# Mutational analysis of a minibinder against a Curtobacterium pyridoxamine 5'-phosphate oxidase family protein

The target was a pyridoxamine 5'-phosphate oxidase family protein from Curtobacterium.

Target sequence: MVNHHGVARSTPEMLDPASPAVALEPYQCWTRLQTSRTGRIVTVESGAIEIRPVNFALDGHTIVFDTSSEVVRSAAAEHRPVVFEVDEHDGWSVWSVIVRGSIAETDNFELPEGTQLHSMLPTVKRTRLRLTPEEITGRLFDQAP

Starting binder sequence: DDEEEEVFEQLREMFRRMGLSLDLFYALRRFFPEFFRELFEELRRRGASLRIRYDGRTGEFRAR

Folding the sequences together gives this model.
């Protein structure tokens, strides 16, 4: 199968499960992210890596999510870089997208109807943050049978 | 250098066991090189540990 850009990395009959991953272009990464509602925010500190699953929504090419994590809020307040990651199946393949950027508190951002960014635990303090991307990369893997 | 790669392989396996993407593992190595350099210096000298916190769970990595 040949992409509409006219360049093929492999022939259509060679969908080998062991084939190497194909790099996604930025617009393809954003397209994949639109199909998902959960991802991971990753922060590092001395001696620790914190990985927090989050529900997210896209606002153009920014990522909005709520967090109750003091480490994530601290990264935002100190303007430390973070990583956001999603990996999922799309029925034919497995894909991953990784975004590096900075996070900051955001003002009123209305979620699309039916979107939930976090659990409804009313006693948990939550902060709405926006990730502004500095780099986005992604890979697409053929799904093994 | 071989010792660093062995530590990276153990950490990679920990990511796999926790159900975390290997793409994420390599991205963290690429995006936070100073963090990992400090980690390897501490491990080499004193057997320091790394804590990985994932959704309320904590994994601890030690170079042993």

All structures and binding effects described here were computed, and none was measured.

## Round 1: Phe32Met and Phe35Tyr

The starting binder was the first template, the design to be mutated until a variant outperformed it. Its loop residue Phe32, which touched target Val44, Pro81 and Val83, became methionine. Phe35 in helix 3, which lay against target Val44, Glu45, Ser46 and Ile49, became tyrosine.

The pair was predicted to impair binding and was discarded. The variant could not be placed reliably on the target. Losing one ring or adding a hydroxyl to the other may have disturbed the fit around target Val44.

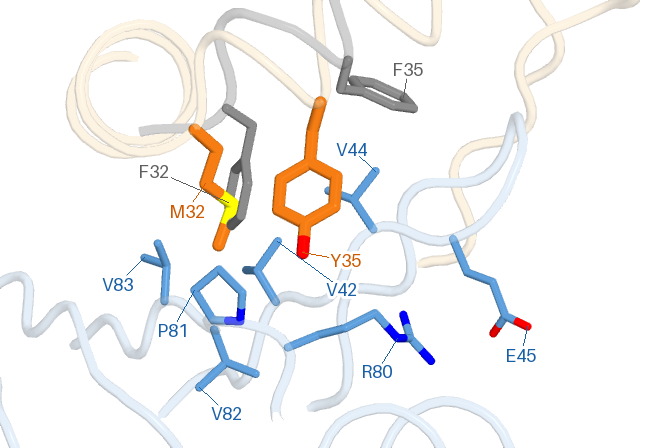
Phe32Met and Phe35Tyr near target Val44, Glu45, Pro81 and Val83, with old side chains gray, new ones orange and target residues blue. Throughout, dashed lines are the polar contacts of just the one model drawn; only those that persist from model to model count as bonds in the text.

## Round 2: Phe15Val and Phe31Val

Valine replaced binder Phe15, a helix 1 residue without consistent target contact, and Phe31, a helix 2 residue that rested on target Val83, Arg100 and Glu135.

A large predicted loss followed, and the template was kept. No dependable binding arrangement emerged. Valine is shorter than phenylalanine and less suited to helices, so either the interface or the binder's fold could have suffered.

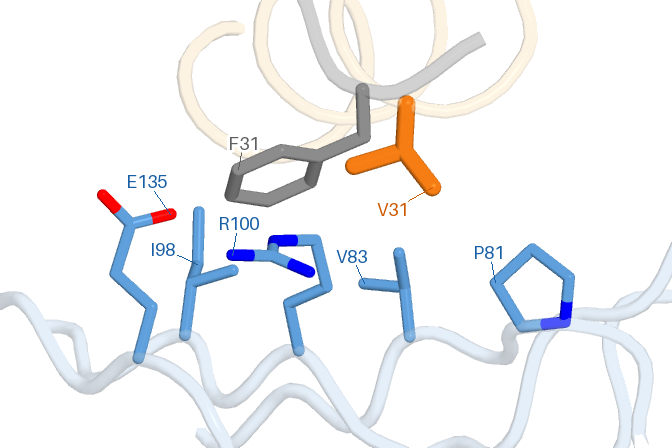
Phe31Val with target Val83, Arg100 and Glu135.

## Round 3: Phe31Met and Leu43Ile

Binder Phe31, the neighbor of target Val83, Arg100 and Glu135, was changed to methionine. Leu43 in helix 3, which had no regular target partner, became isoleucine.

The predicted effect was roughly neutral, and the template stayed the same. Met31 still reached target Val83 and Arg100 but not Glu135, and binder Phe35 lost contact with target Ser46. A long nonpolar side chain apparently could do much of the ring's work at position 31.

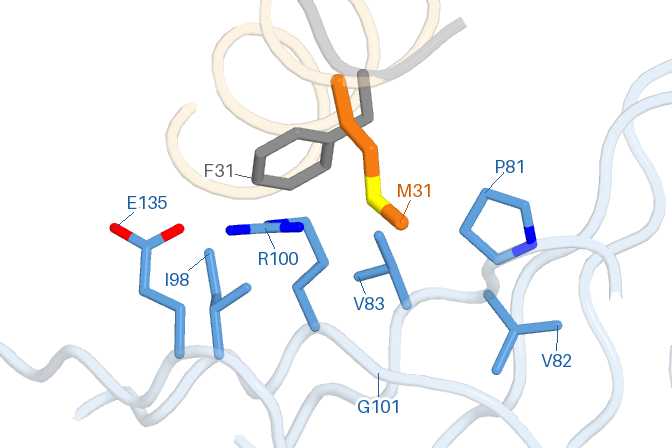
Phe31Met with target Val83, Ile98, Arg100 and Glu135.

## Round 4: Phe31Tyr and Phe32Met

Adjacent binder residues were mutated, Phe31 to tyrosine and Phe32 to methionine. The former had contacted target Val83, Arg100 and Glu135, and the latter target Val44, Pro81 and Val83.

The combination was computed to be unfavorable and was set aside, its position on the target unresolved. Phe32Met was shared with round 1, making it a plausible cause, but it was never tested alone.

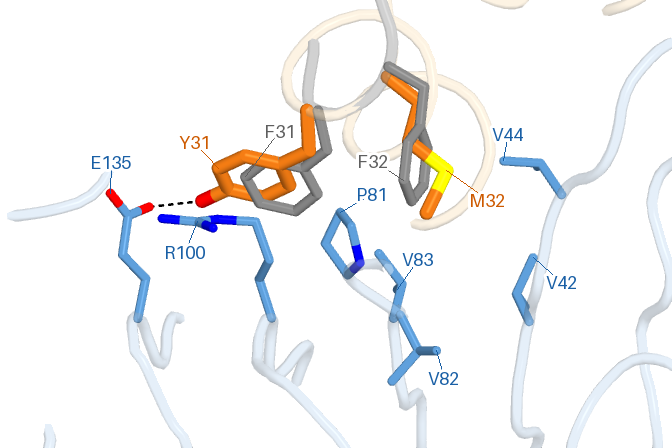
Phe31Tyr and Phe32Met with target Val44, Pro81, Val83 and Arg100.

## Round 5: Phe32Val and Asp55Glu

Valine replaced binder Phe32 over target Val44, Pro81 and Val83. Glutamate replaced binder Asp55, a loop residue that touched target Pro53 and shared a backbone hydrogen bond with target Ile51.

The predicted effect was negative, so the template was unchanged. Val32 only grazed target Pro81, Val83 and Arg100, while Glu55 kept the Pro53 contact without the hydrogen bond. Binder Phe31 and Phe35 also lost target Val83 and Ser46, respectively. Poorer coverage of the nonpolar patch was a likely reason, although this round did not separate the mutations.

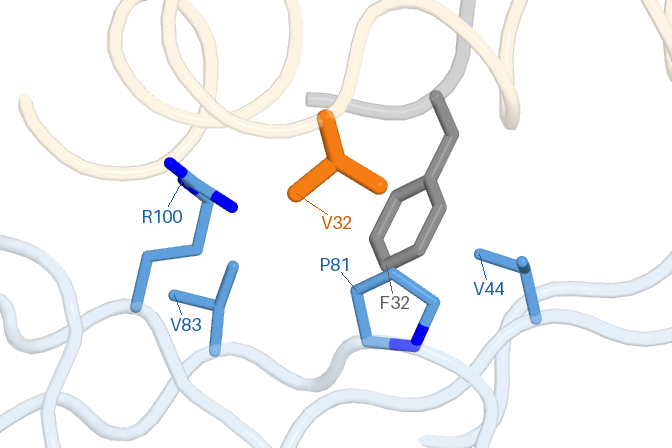
Phe32Val with target Val44, Pro81, Val83 and Arg100.

## Round 6: Leu43Met

Binder Leu43, in helix 3 and without sustained target contact, became methionine.

The mutation was predicted to improve binding, and the variant became the template. Met43 did not engage the target either, so its contacts did not explain the gain. The flexible side chain may have fitted better within the binder.

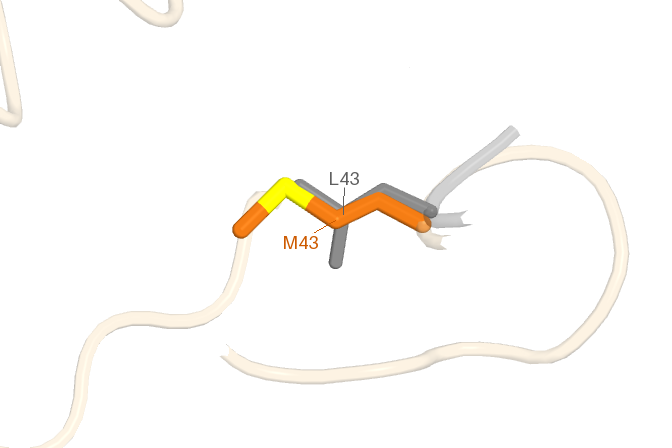
Leu43Met, with no target residue near enough to be drawn.

## Round 7: Arg53Thr

Threonine replaced Arg53 in the binder's first strand, where the main chain was hydrogen bonded to that of target Ile49 and Ile51.

This was computed to be strongly unfavorable and was not retained. The binder shifted, leaving Thr53 without a stable contact. Binder Arg51 lost its backbone bond to target Gly47, and binder Leu50 left target Ala48 and Ile49. Binder Phe15 and Leu20 picked up target Ile51 and Arg40, respectively, but binder Glu60 approached the like-charged target Glu50. Since threonine generally suits strands, the loss may have reflected removal of a long, positive side chain near Glu50.

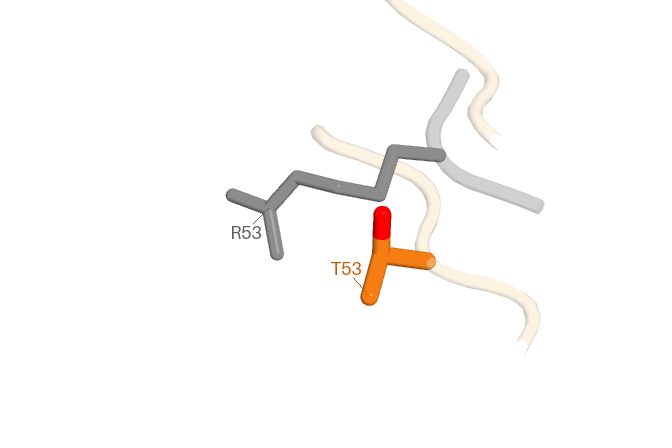
Arg53Thr, with the old binder superimposed on the new pose and no target residue near enough to be drawn.

## Round 8: Phe32His

Histidine was substituted for binder Phe32, whose ring covered target Val44, Pro81 and Val83.

Binding was predicted to be severely impaired, and the template stood. The modelled complex was too uncertain to assign contacts. Histidine is aromatic but smaller and more polar, which suggested that this patch needed a large hydrophobic ring, consistent with the methionine and valine variants.

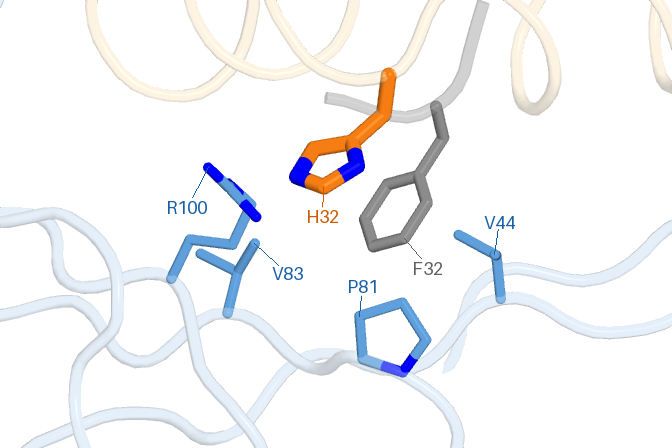
Phe32His, superimposed on the earlier design's pose, with target Val44, Pro81, Val83 and Arg100.

## Round 9: Leu22Tyr and Leu24Phe

In binder helix 2, Leu22 became tyrosine and Leu24 became phenylalanine. Leu22 had no persistent target contact, whereas Leu24 sat against target Val42 and Glu85.

The predicted effect was strongly negative, and neither mutation was kept. The variant had no well-defined placement. A rigid ring may have crowded the space at position 24, though Tyr22 could also have contributed.

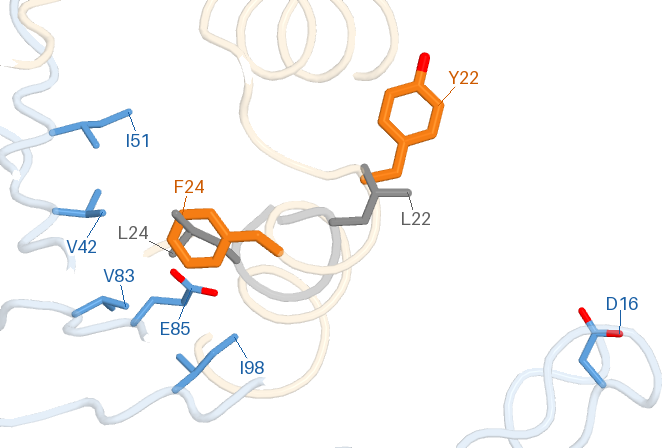
Leu22Tyr and Leu24Phe with target Val42, Ile51, Glu85 and Ile98.

## Round 10: Leu20Lys

Binder Leu20, a loop residue in contact with target Ile51, was mutated to lysine.

The result was a large predicted loss, and the variant was dropped. Its contacts could not be established. Lysine probably put a charge against the nonpolar Ile51 and may have been repelled by nearby target Arg40.

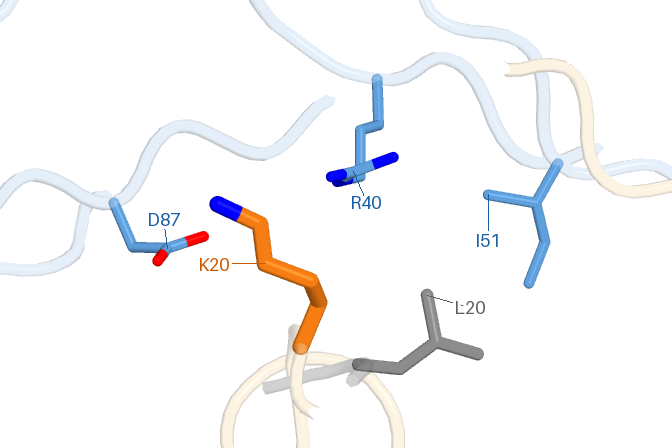
Leu20Lys with target Arg40, Ile51 and Asp87.

## Round 11: Leu50Val

Valine replaced Leu50 of binder strand 1, which in this template touched target Ala48 and Ile49.

The mutation was computed to be unfavorable and was not adopted. Val50 made only glancing contact with target Gly47 and Ala48, while binder Phe15 and Ile52 gained contact with target Ile49. The shorter side chain seemed to lack the necessary reach, and the new contacts apparently did not compensate.

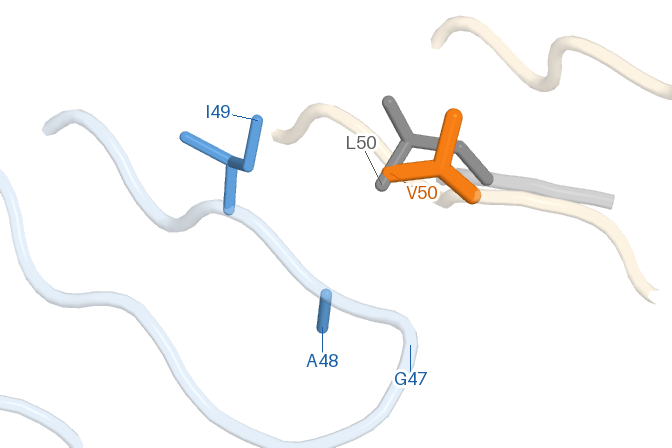
Leu50Val with target Gly47, Ala48 and Ile49.

## Round 12: Asp55Glu

Binder Asp55, by now touching only target Pro53, was changed to glutamate without an accompanying mutation.

A predicted gain made this variant, which also carried Met43, the template. Glu55 still lay against Pro53, and binder Leu28 lost contact with target Ile49, so the contacts offered no clear explanation. The result pointed toward Phe32Val as the liability in round 5, although the templates differed.

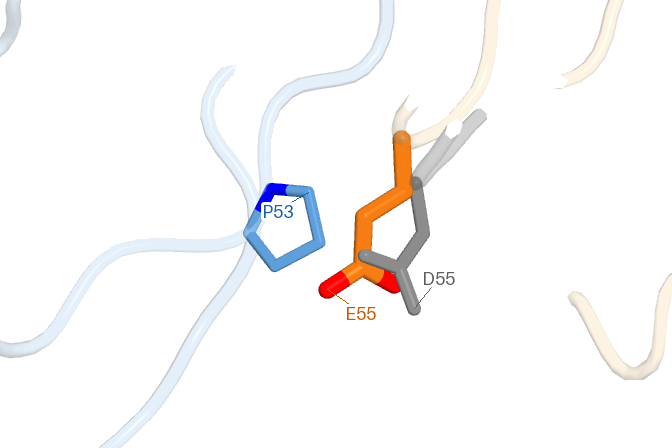
Asp55Glu with target Pro53.

## Round 13: Asp23Trp

Tryptophan replaced Asp23 in binder helix 2. The aspartate had rested against target Ser96, hydrogen bonded to it and formed a salt bridge with target Arg139.

The mutation was predicted to impair binding greatly and was rejected. Trp23 lay against target Leu15, Ile98 and Arg139, and binder Leu28 regained target Ile49. The added nonpolar contact apparently could not replace the lost hydrogen bond and charge pairing.

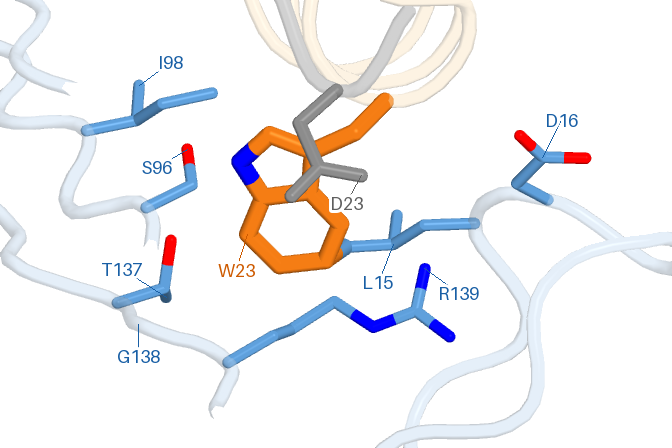
Asp23Trp with target Leu15, Ser96, Ile98 and Arg139.

## Round 14: Leu20Asp

Binder Leu20, which contacted target Arg40 and Ile51 in this template, became aspartate.

The computed effect was strongly negative, leaving the template in place. Asp20 formed a salt bridge with Arg40 but no longer touched Ile51. Binder Phe15 gained contact with that isoleucine, and binder Phe35 lost target Gly47. With both lysine and aspartate disfavored, hydrophobic coverage of target Ile51 appeared more important here than charge complementarity.

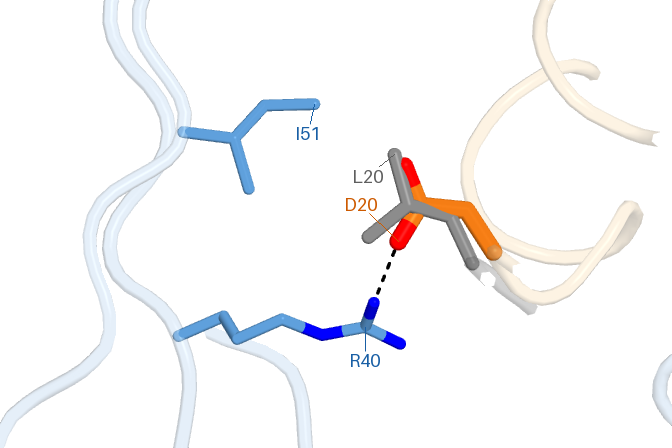
Leu20Asp with target Arg40 and Ile51.

## Round 15: Arg16Ser

Serine replaced Arg16, a residue in binder helix 1 with no lasting target contact.

Predicted binding was essentially unchanged, and the template kept its arginine. Ser16 also lacked a regular partner, suggesting that this position contributed little to the interface.

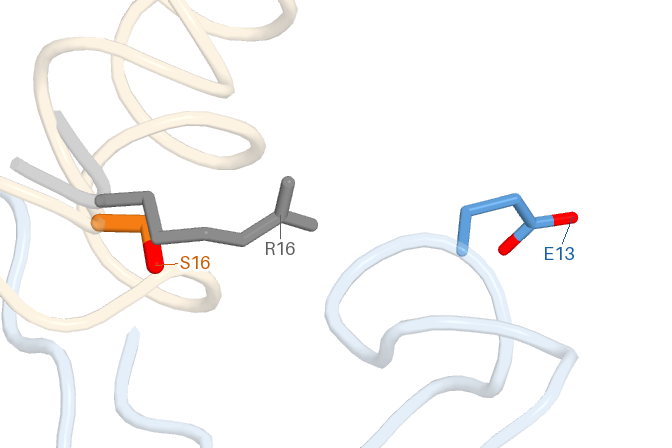
Arg16Ser with target Glu13.

## Round 16: Leu24Arg

Binder Leu24, seated among target Val42, Glu85 and Ile98, was mutated to arginine.

The change was computed to be highly unfavorable and was discarded. No trustworthy complex was obtained. Although arginine could in principle pair with target Glu85, burying a long, charged side chain between the nonpolar residues was probably too costly. A snug site would also fit the result of round 9.

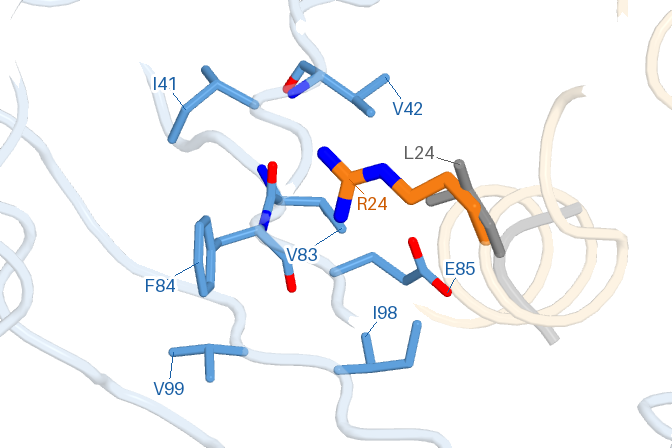
Leu24Arg, superimposed on the earlier design's pose, with target Val42, Val83, Glu85 and Ile98.

## Round 17: Ala27Arg

Arginine replaced Ala27 in binder helix 2, where the alanine met target Ile98.

A large predicted loss ruled the variant out, and its binding mode remained uncertain. The helix probably lay too close to the target's strands here to accommodate a bulky, charged residue.

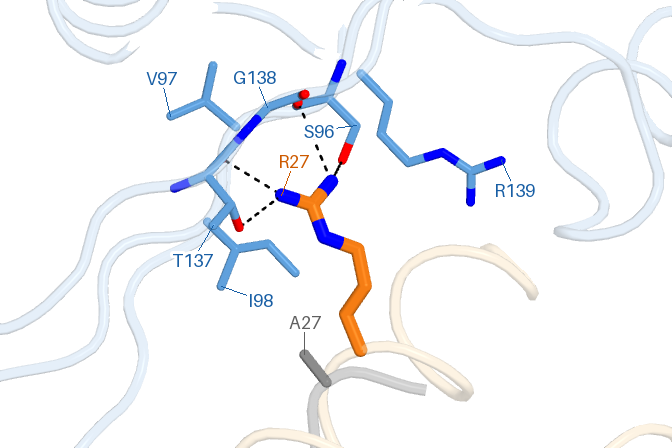
Ala27Arg with target Ser96, Ile98, Thr137 and Arg139.

## Round 18: Phe15Met and Ile52Val

Binder Phe15 in helix 1 became methionine, and Ile52 in strand 1 became valine. Phe15 had only brushed target Ile51, and Ile52 had made marginal contact with target Ile49 and Ile51.

Together the mutations were computed to be favorable, and both were carried forward. Met15 had no consistent target contact, but Val52 settled against target Ile49. Binder Leu11 and Leu28 also gained contact with Ile49, although Leu28 lost target Val83, and binder Ser21 formed a hydrogen bond with target Glu85. The smaller side chains may have let the binder close around Ile49, but neither mutation could be credited individually.

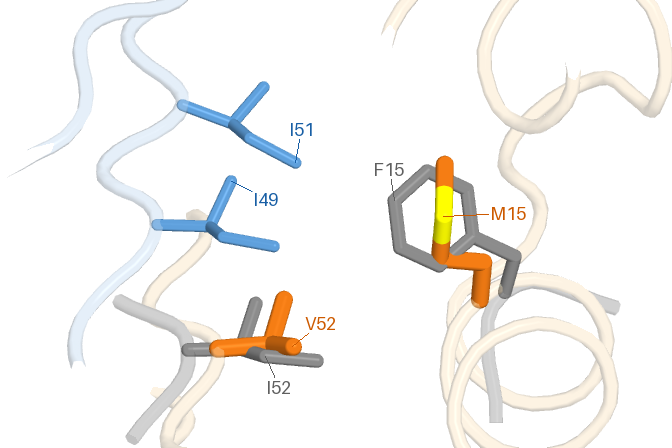
Phe15Met and Ile52Val with target Ile49 and Ile51.

## Final design: Phe15Met, Leu43Met, Ile52Val and Asp55Glu

The round 18 variant was the best design overall, with a large predicted gain over the starting binder and a confidently modelled interface.

Final binder sequence: DDEEEEVFEQLREMMRRMGLSLDLFYALRRFFPEFFRELFEEMRRRGASLRVRYEGRTGEFRAR

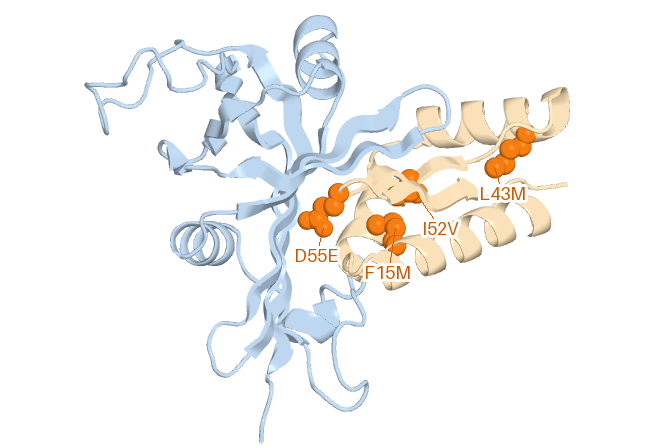
The final complex, with the target pale blue, the binder pale orange and the side chains that differ from the start as orange spheres.

## What the predictions favored

The predictions favored a binder strand paired through its backbone with target Gly47, Ile49 and Ile51, as binder Arg51 and Arg53 were. Arginine was preferred to threonine at position 53, where it formed a salt bridge with target Glu50 in the final model. Hydrophobic side chains surrounded this pairing: binder Leu11, Leu28, Phe35, Leu50 and Val52 gathered around target Ile49, and binder Leu20 covered target Ile51.

Along helix 2 and the following loop, the favored binder residues were leucine at 24 against target Val42, a small alanine at 27 against target Ile98, and phenylalanine at 32 over target Val44 and Val83. Position 31 appeared to need a sizable nonpolar residue, either phenylalanine or methionine. Aspartate at 23 suited target Ser96 and Arg139. Binder Arg30 paired with target Glu135, and binder Tyr54 hydrogen bonded to target Arg40, but neither position was varied.

The predictions argued against charged residues at binder positions 20, 24 and 27, smaller or more polar residues at 32, a shorter side chain at 50, and exchanging the acid at 23 for aromatic bulk. All predicted gains came from conservative mutations, at positions with little or no target contact, that left the main anchors intact.